Substitutions in a nanobody designed against ribosomal protein uL13

Target, large ribosomal subunit protein uL13 from the DPANN group: MIVNADGAILGRLASKIAKELLRGENVIVVNSEKIVISGNPEAIFKRFHEKKDRGYSSKGPFYPKYPDRILVRSIRGMLPYKKEKGKKALKKLKVYYGNPDNLKGEKISKTSEDLECKFVNLEQVCKKLGAKLG

Starting binder, a 121-residue nanobody: QVQLVESGGGSVQAGGSLRLSCAASGYILIIFLMAWFRQAPGKGDERVAVIDPEYDDTNYADSVKGRFTISQDNAKNTVYLQMNSLKPEDTALYYCASLSMDPDGKTTLNWGQGTQVTVSS

In silico complex, binder last:
Amino acid sequence: MIVNADGAILGRLASKIAKELLRGENVIVVNSEKIVISGNPEAIFKRFHEKKDRGYSSKGPFYPKYPDRILVRSIRGMLPYKKEKGKKALKKLKVYYGNPDNLKGEKISKTSEDLECKFVNLEQVCKKLGAKLG
Amino acid sequence: QVQLVESGGGSVQAGGSLRLSCAASGYILIIFLMAWFRQAPGKGDERVAVIDPEYDDTNYADSVKGRFTISQDNAKNTVYLQMNSLKPEDTALYYCASLSMDPDGKTTLNWGQGTQVTVSS
């Protein structure tokens, strides 16, 4: 199955993907950089003095893959990965930054558009914390 | 609820050393990142150091590279900031942040109250 992570809430998406992997599905995730977490952007970024920042640039020659790594870790945390079943399930997962093969992915969980609370881009929070993106 | 508690601040002479601790506790499943920030008098907040506890990946501000070391004790959900060769410009309120997910899958950014470091000439 092909999953579009655009606007997907990290924990909700990870839980649904973990269930599909345990059912034996192969899962490809695209647009992982567009995953969000709960929070008001103004409140979260106020401490970083982000008056004019548009966040991380998407036009660089190498996009950071840190959201991919966080999604995989979240899914792994929801699998019985100490058991062979969980280890095999995790091997069926592929996560992409962007959509390099132009795959038509489906949204399988509630997104920021479906909920009345505010969300922030996960990649932007990691960047503002100073994480090495690579 | 996630609580971050800093300790180890104090007053030292220029050239001295201090070791700060930040202990995370509460409703935690995964800690993605732990970071140290500082706020000096008359300046905005500065990112000092960050660590990814799972991979032991670190990054430092240029102003502290070679003098400060961030490290961790995963058994205690604690990170440390070893500060050597301290300068008067290192005087600031040092505080930590964590990006973590709880067992319900909710991810939050949490802040500590901070610990004061004063470096005299």
């Amino acid at each position: 199955m092909i999953v579009n992570a655009d606007g997907a809430i990290l924990g909700r998406l990870a839980s649904k993907i973990a269930k599909e992997l345990l059912r034996g599905e192969n899962v490809i995730v695209v647009n992982s950089e567009k995953i969000v977490i709960s929070g008001n952007p103004e409140a979260i970024f106020k401490r970083f003095h982000e008056k004019k920042d548009r966040g991380y640039s998407s036009k660089g020659p190498f996009y950071p893959k840190y959201p991919d790594r966080i999604l995989v870790r979240s899914i792994r945390g929801m699998l019985p990965y100490k058991k062979e079943k969980g280890k095999k399930a995790l091997k069926k997962l592929k996560v992409y930054y962007g959509n390099p093969d132009n795959l038509k992915g489906e949204k399988i969980s509630k997104t920021s558009e479906d909920l009345e609370c505010k969300f922030v881009n996960l990649e932007q929070v990691c960047k503002k914390l100073g994480a090495k993106l690579g | 609820q996630v609580q971050l508690v800093e300790s180890g601040g104090g007053s030292v002479q220029a050239g001295g050393s201090l070791r700060l601790s930040c202990a995370a506790s509460g409703y935690i499943l995964i800690i993605f990142l732990m970071a140290w920030f500082r706020q000096a008098p008359g300046k905005g907040d500065e990112r000092v150091a960050v660590i990814d506890p799972e991979y032991d990946d670190t990054n430092y501000a240029d102003s502290v590279k070679g003098r400060f070391t961030i490290s961790q004790d995963n058994a205690k959900n604690t990170v440390y900031l070893q500060m050597n060769s301290l300068k008067p410009e290192d005087t600031a309120l040092y505080y930590c942040a964590s990006l973590s997910m709880d067992p319900d899958g909710k991810t939050t950014l949490n802040w500590g109250q901070g610990t004061q470091v004063t470096v005299s000439s």

The largely helical site combined a basic patch (target Arg69, Arg73 and Arg76) with a hydrophobic surface including Leu10, Ile37, Phe48, Tyr66, Val125 and Leu129. Acidic residues in the binder's CDR2 loop faced the arginines, while CDR1, CDR3 and part of the framework covered the hydrophobic surface. Numbering is sequential along each chain, not by an antibody scheme. All structures and outcomes came from computation rather than experiment. The starting design served as the first running best.

Round 1. Versus the running best, p.Leu99Tyr was predicted to bind far worse. Binder Leu99, in CDR3, had rested against target Val125. The variant could not be placed reliably, so its contacts were unknown, but a bulky ring with a polar hydroxyl may have suited this nonpolar spot poorly.

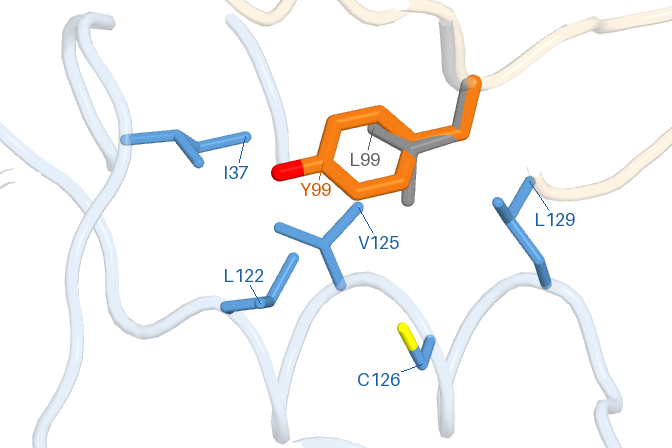
Binder p.Leu99Tyr overlaid on the earlier pose, with the old side chain gray, the new one orange and target residues, including Val125 and Leu129, blue. Only one of the repeated predictions is pictured each time, with dashes for its possible hydrogen bonds; the text follows the consensus of the predictions, so the two can differ.

Round 2. With p.Leu99Phe, the binder underperformed the running best in the prediction. The ring kept target Val125 and also reached Ile37, Ile70, Leu122 and Leu129. The broader hydrophobic contact did not explain the loss, although crowding was a possible cause.

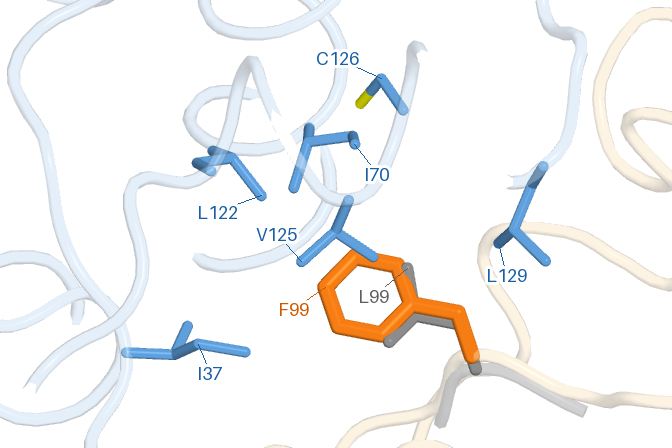
Binder p.Leu99Phe among target Ile37, Ile70, Leu122, Val125 and Leu129.

Round 3. The p.Leu99Ile substitution seemed to hurt modelled binding severely. No dependable pose emerged to compare with leucine's contact with target Val125. Isoleucine matches leucine in size but branches nearer the backbone, suggesting that shape mattered here as well as bulk.

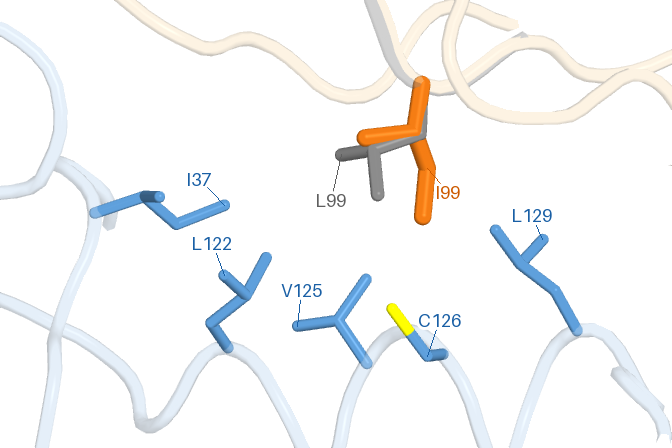
Binder p.Leu99Ile overlaid on the earlier pose, near target Ile37, Val125 and Leu129.

Round 4. Given p.Gly105Asp, the variant was expected to fall far short of the running best. Binder Gly105, in CDR3, had only grazed target Gly11, and the variant's placement was uncertain. Aspartate may have lacked room or restricted a loop shape that glycine allowed.

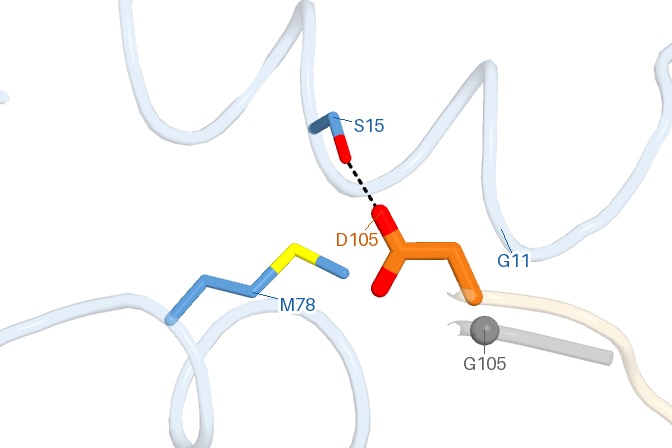
Binder p.Gly105Asp near target Gly11, Ser15 and Met78.

Round 5. Against the running best, p.Tyr55Asp was predicted to bind worse. In CDR2, binder Tyr55 had lain against target Arg69, and aspartate replaced that packing with a salt bridge. Binder Asp52 and Asp57 already paired with this arginine, so a third carboxylate probably offered less than the ring.

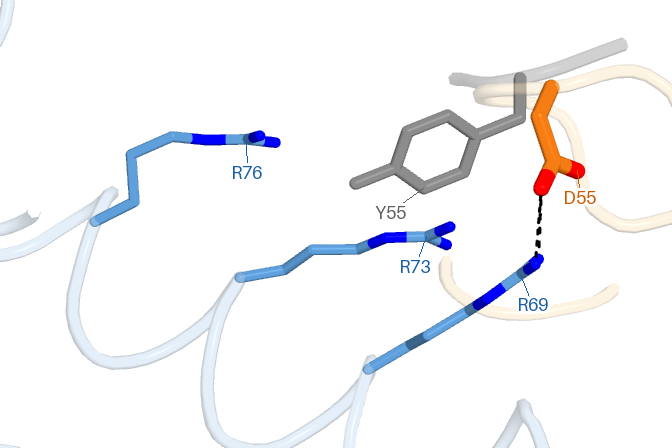
Binder p.Tyr55Asp with target Arg69, Arg73 and Arg76.

Round 6. When p.Leu33Tyr was assessed, the modelled binder underperformed the running best. Binder Leu33, in CDR1, had touched target Tyr66, Cys126, Leu129 and Ala131. Tyrosine gained Ile70 and a hydrogen bond to the Tyr66 backbone but lost Cys126 and Ala131, apparently a poor exchange for leucine's compact fit.

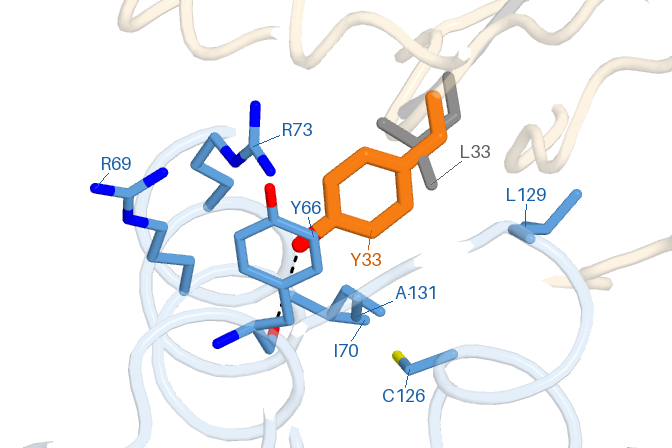
Binder p.Leu33Tyr among target Tyr66, Ile70, Cys126, Leu129 and Ala131.

Round 7. Together, p.Asp52Glu and p.Tyr55Asp appeared to hurt predicted binding. In CDR2, Glu52 kept the hydrogen bond to target Tyr66 and the salt bridge to Arg69, added packing against Tyr66 and lost the bridge to Arg73. Binder Asp55 scarcely reached target Arg69, where the ring had packed. Since p.Tyr55Asp alone had been unfavorable, it may have contributed here.

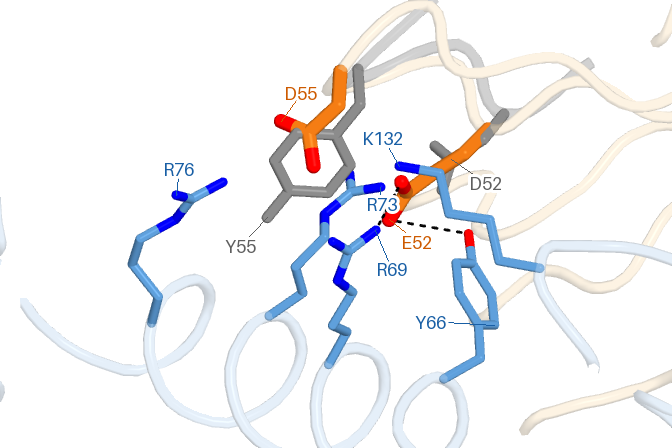
Binder p.Asp52Glu and p.Tyr55Asp with target Tyr66, Arg69 and Arg73.

Round 8. Given p.Asp52Glu alone, the variant was expected to surpass the running best, and it was carried forward. Glu52 kept the salt bridge to target Arg69 and packed against Tyr66 and Arg69, giving up the Tyr66 hydrogen bond and the Arg73 bridge. Its extra methylene may have provided a fit worth more than those polar contacts. The result also implicated p.Tyr55Asp in the previous round's loss.

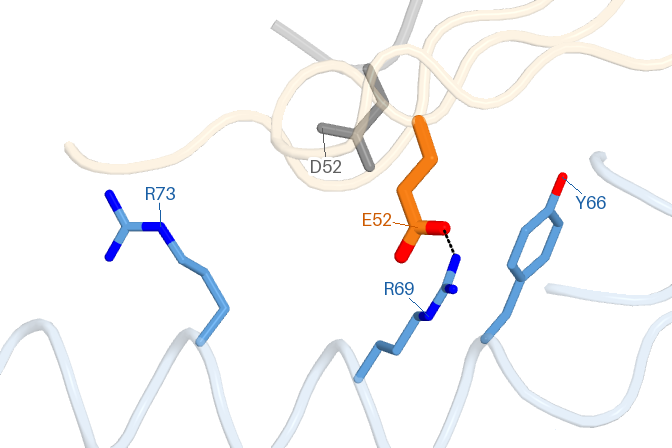
Binder p.Asp52Glu beside target Tyr66, Arg69 and Arg73.

Round 9. Versus the new running best, p.Leu109Val was predicted to bind better and was retained. Binder Leu109, in CDR3, had by then been touching target Ile44 and Leu129, whereas valine touched only Ile44. In the framework, binder Asp45 gained a backbone-to-backbone hydrogen bond with target His49, and binder Arg47 a salt bridge with target Glu50. The smaller side chain perhaps let the framework settle closer.

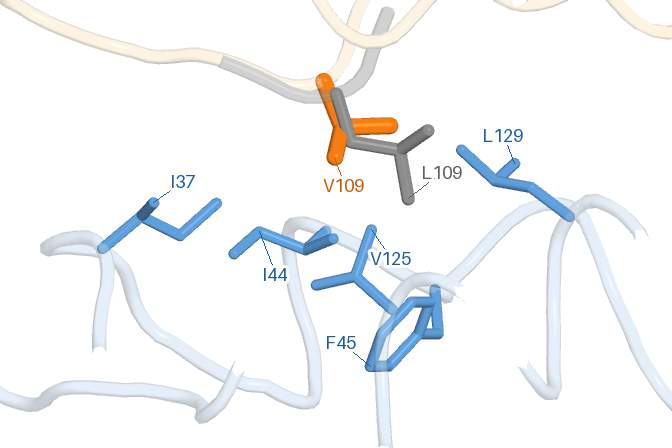
Binder p.Leu109Val near target Ile44, Phe45, Val125 and Leu129.

Round 10. With p.Gly105Leu, the binder greatly underperformed the running best in the computation. Where glycine had just brushed target Gly11, leucine pressed against Gly11 and Met78. However, the binder shifted, losing both new framework interactions and the packing of its Asp45 against target Phe48. As with aspartate, a side chain here seemed hard to accommodate.

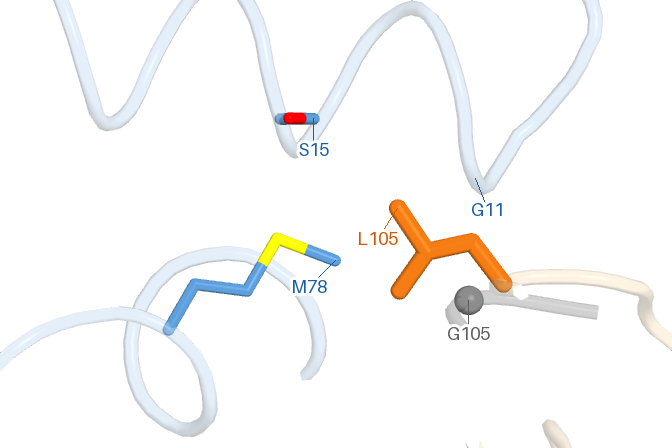
Binder p.Gly105Leu near target Gly11, Ser15 and Met78.

Round 11. The pair p.Glu52Asp and p.Thr107Ile seemed to hurt predicted binding severely. Binder Asp52 regained the salt bridge to target Arg73 but stopped packing against Arg69. In CDR3, Ile107 touched target Leu10 and Ile37, as threonine had. Among other rearrangements, binder Phe32 lost target Leu10, and binder Asp45 lost its backbone bond to target His49. This round could not apportion the loss between the substitutions.

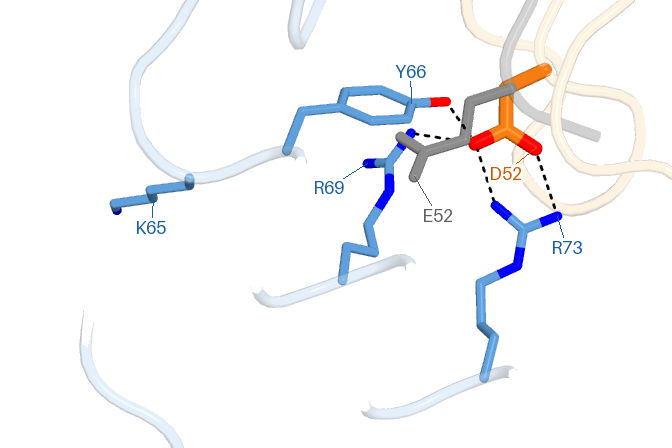
Binder p.Glu52Asp with target Lys65, Tyr66, Arg69 and Arg73.

Round 12. Given p.Val109Glu, the variant was expected to fall far below the running best in binding. Valine had sat against target Ile44, and the variant yielded no trustworthy pose. The cost of placing a charge against a hydrophobic surface was a plausible reason.

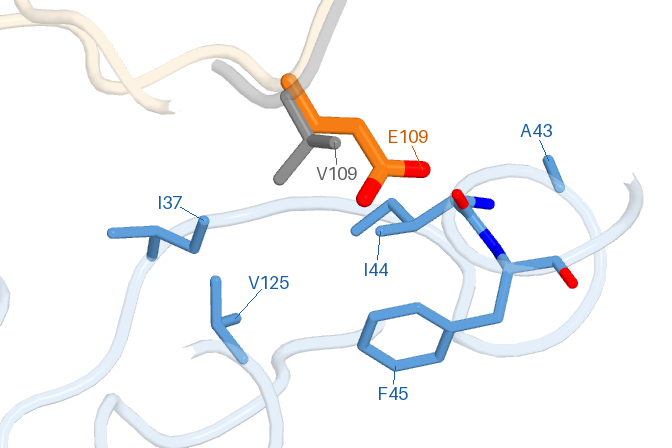
Binder p.Val109Glu overlaid on the earlier pose, near target Ile44, Phe45 and Val125.

Round 13. Versus the running best, p.Leu29Lys with p.Glu54Asp was predicted to bind better, and both were carried forward. In CDR1, Leu29 had made no consistent contact, whereas Lys29 donated a hydrogen bond to the backbone of target Gly77. In CDR2, Asp54 preserved glutamate's packing against target Arg73 and its salt bridges to Arg73 and Arg76. Binder Val109 also gained target Val125. The new hydrogen bond may have helped, but neither substitution was tested alone.

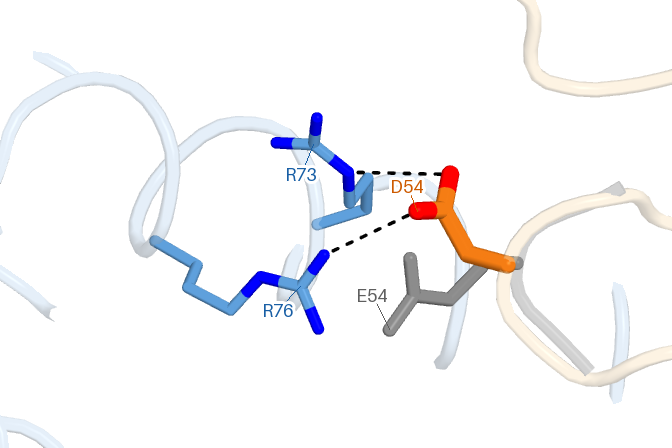
Binder p.Glu54Asp beside target Arg73 and Arg76.

Round 14. When p.Leu99Phe was assessed on this background, the binder was predicted to underperform the running best by a wide margin. Leucine had still been contacting target Val125, but this time the phenylalanine variant could not be positioned with confidence. The ring again appeared to fit less well than leucine.

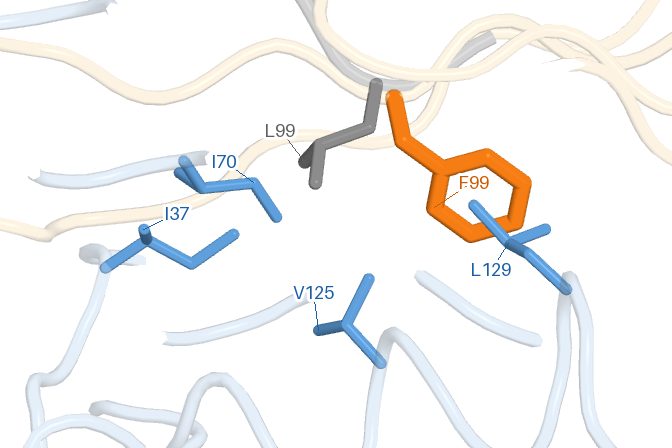
Binder p.Leu99Phe overlaid on the earlier pose, near target Ile37, Ile70, Val125 and Leu129.

Round 15. On its own, p.Glu52Asp seemed to hurt computed binding greatly. Aspartate formed salt bridges with both target Arg69 and Arg73 but lost glutamate's packing against Tyr66 and Arg69. This supported the inference that reach and packing outweighed an extra salt bridge, and suggested that the reversion could have accounted for the loss in round 11.

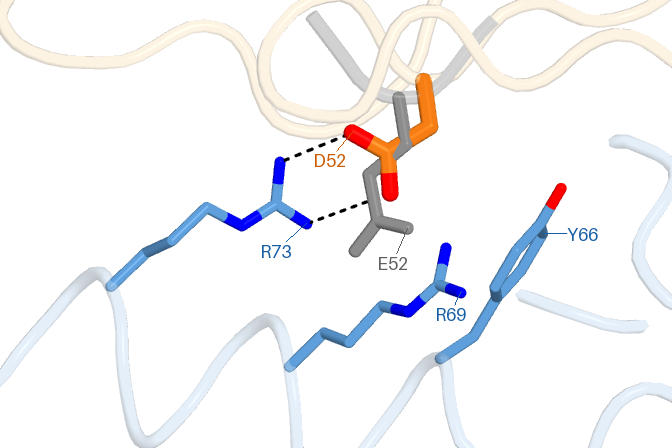
Binder p.Glu52Asp beside target Tyr66, Arg69 and Arg73.

Round 16. Given p.Tyr55Asp, the variant was expected to fall far short of the running best. Aspartate hardly met target Arg69, against which tyrosine had rested, and the pose moved. Binder Asp45 lost its backbone bond to target His49, and binder Arg47 lost target Phe48 and Glu50. The ring may therefore have helped to orient the whole binder.

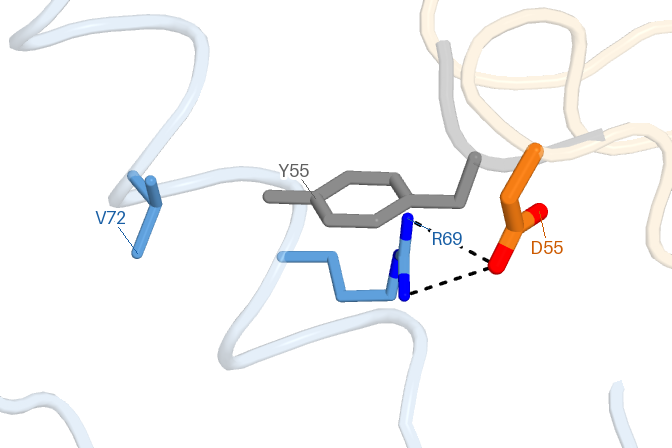
Binder p.Tyr55Asp near target Arg69 and Val72.

Round 17. Versus the running best, p.Asp54Asn was predicted to bind about equally well and was not adopted. Asparagine still packed against target Arg73 but replaced the Arg73 and Arg76 salt bridges with a hydrogen bond to Arg73. Binder Tyr55 gained a hydrogen bond to the backbone of target Arg69. Neutral polar contacts apparently compensated for the missing charge.

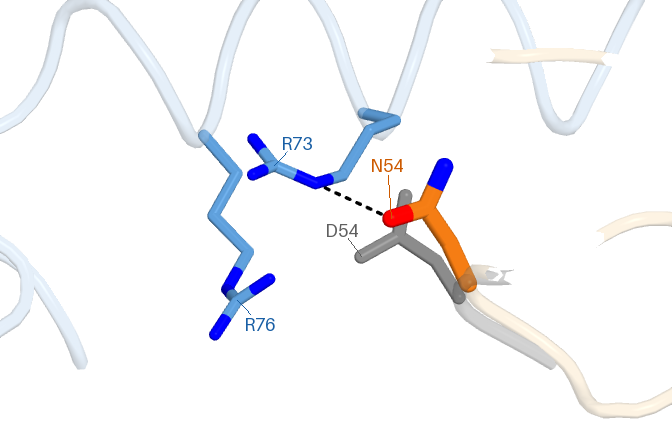
Binder p.Asp54Asn beside target Arg73 and Arg76.

The overall best design, from round 13, carried p.Leu29Lys, p.Asp52Glu, p.Glu54Asp and p.Leu109Val. It was predicted to bind far better than the starting design, with a confidently modelled interface.

Final binder: QVQLVESGGGSVQAGGSLRLSCAASGYIKIIFLMAWFRQAPGKGDERVAVIEPDYDDTNYADSVKGRFTISQDNAKNTVYLQMNSLKPEDTALYYCASLSMDPDGKTTVNWGQGTQVTVSS

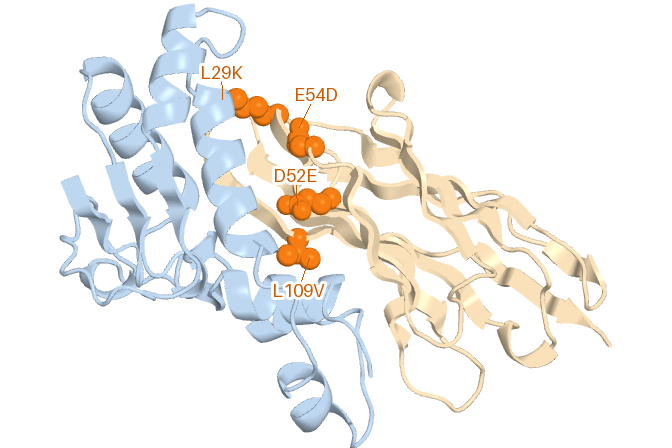
The whole final complex, with the target pale blue, the binder pale orange and side chains that differ from the start as orange spheres.

At the basic patch, the predictions favored a binder that combined charge with packing: Glu52 against target Tyr66 and Arg69, and aromatic Tyr55 against Arg69, alongside the unchanged Asp57 salt bridge. Binder position 54 accepted either aspartate or neutral asparagine against target Arg73. Binder Lys29, which reached the target Gly77 backbone, was favored in combination with Asp54.

On the hydrophobic surface, the predictions favored modest aliphatic side chains in the binder, namely Leu33, Leu99 and Val109, with glycine kept at 105. Binder framework residues Phe37, Asp45, Arg47 and Trp111 engaged target Phe48 and its neighbors, although they were never varied. The binder changes to avoid were rings at 33 or 99, isoleucine at 99, aspartate or leucine at 105, glutamate at 109, and aspartate at 52 or 55, even where it added a salt bridge.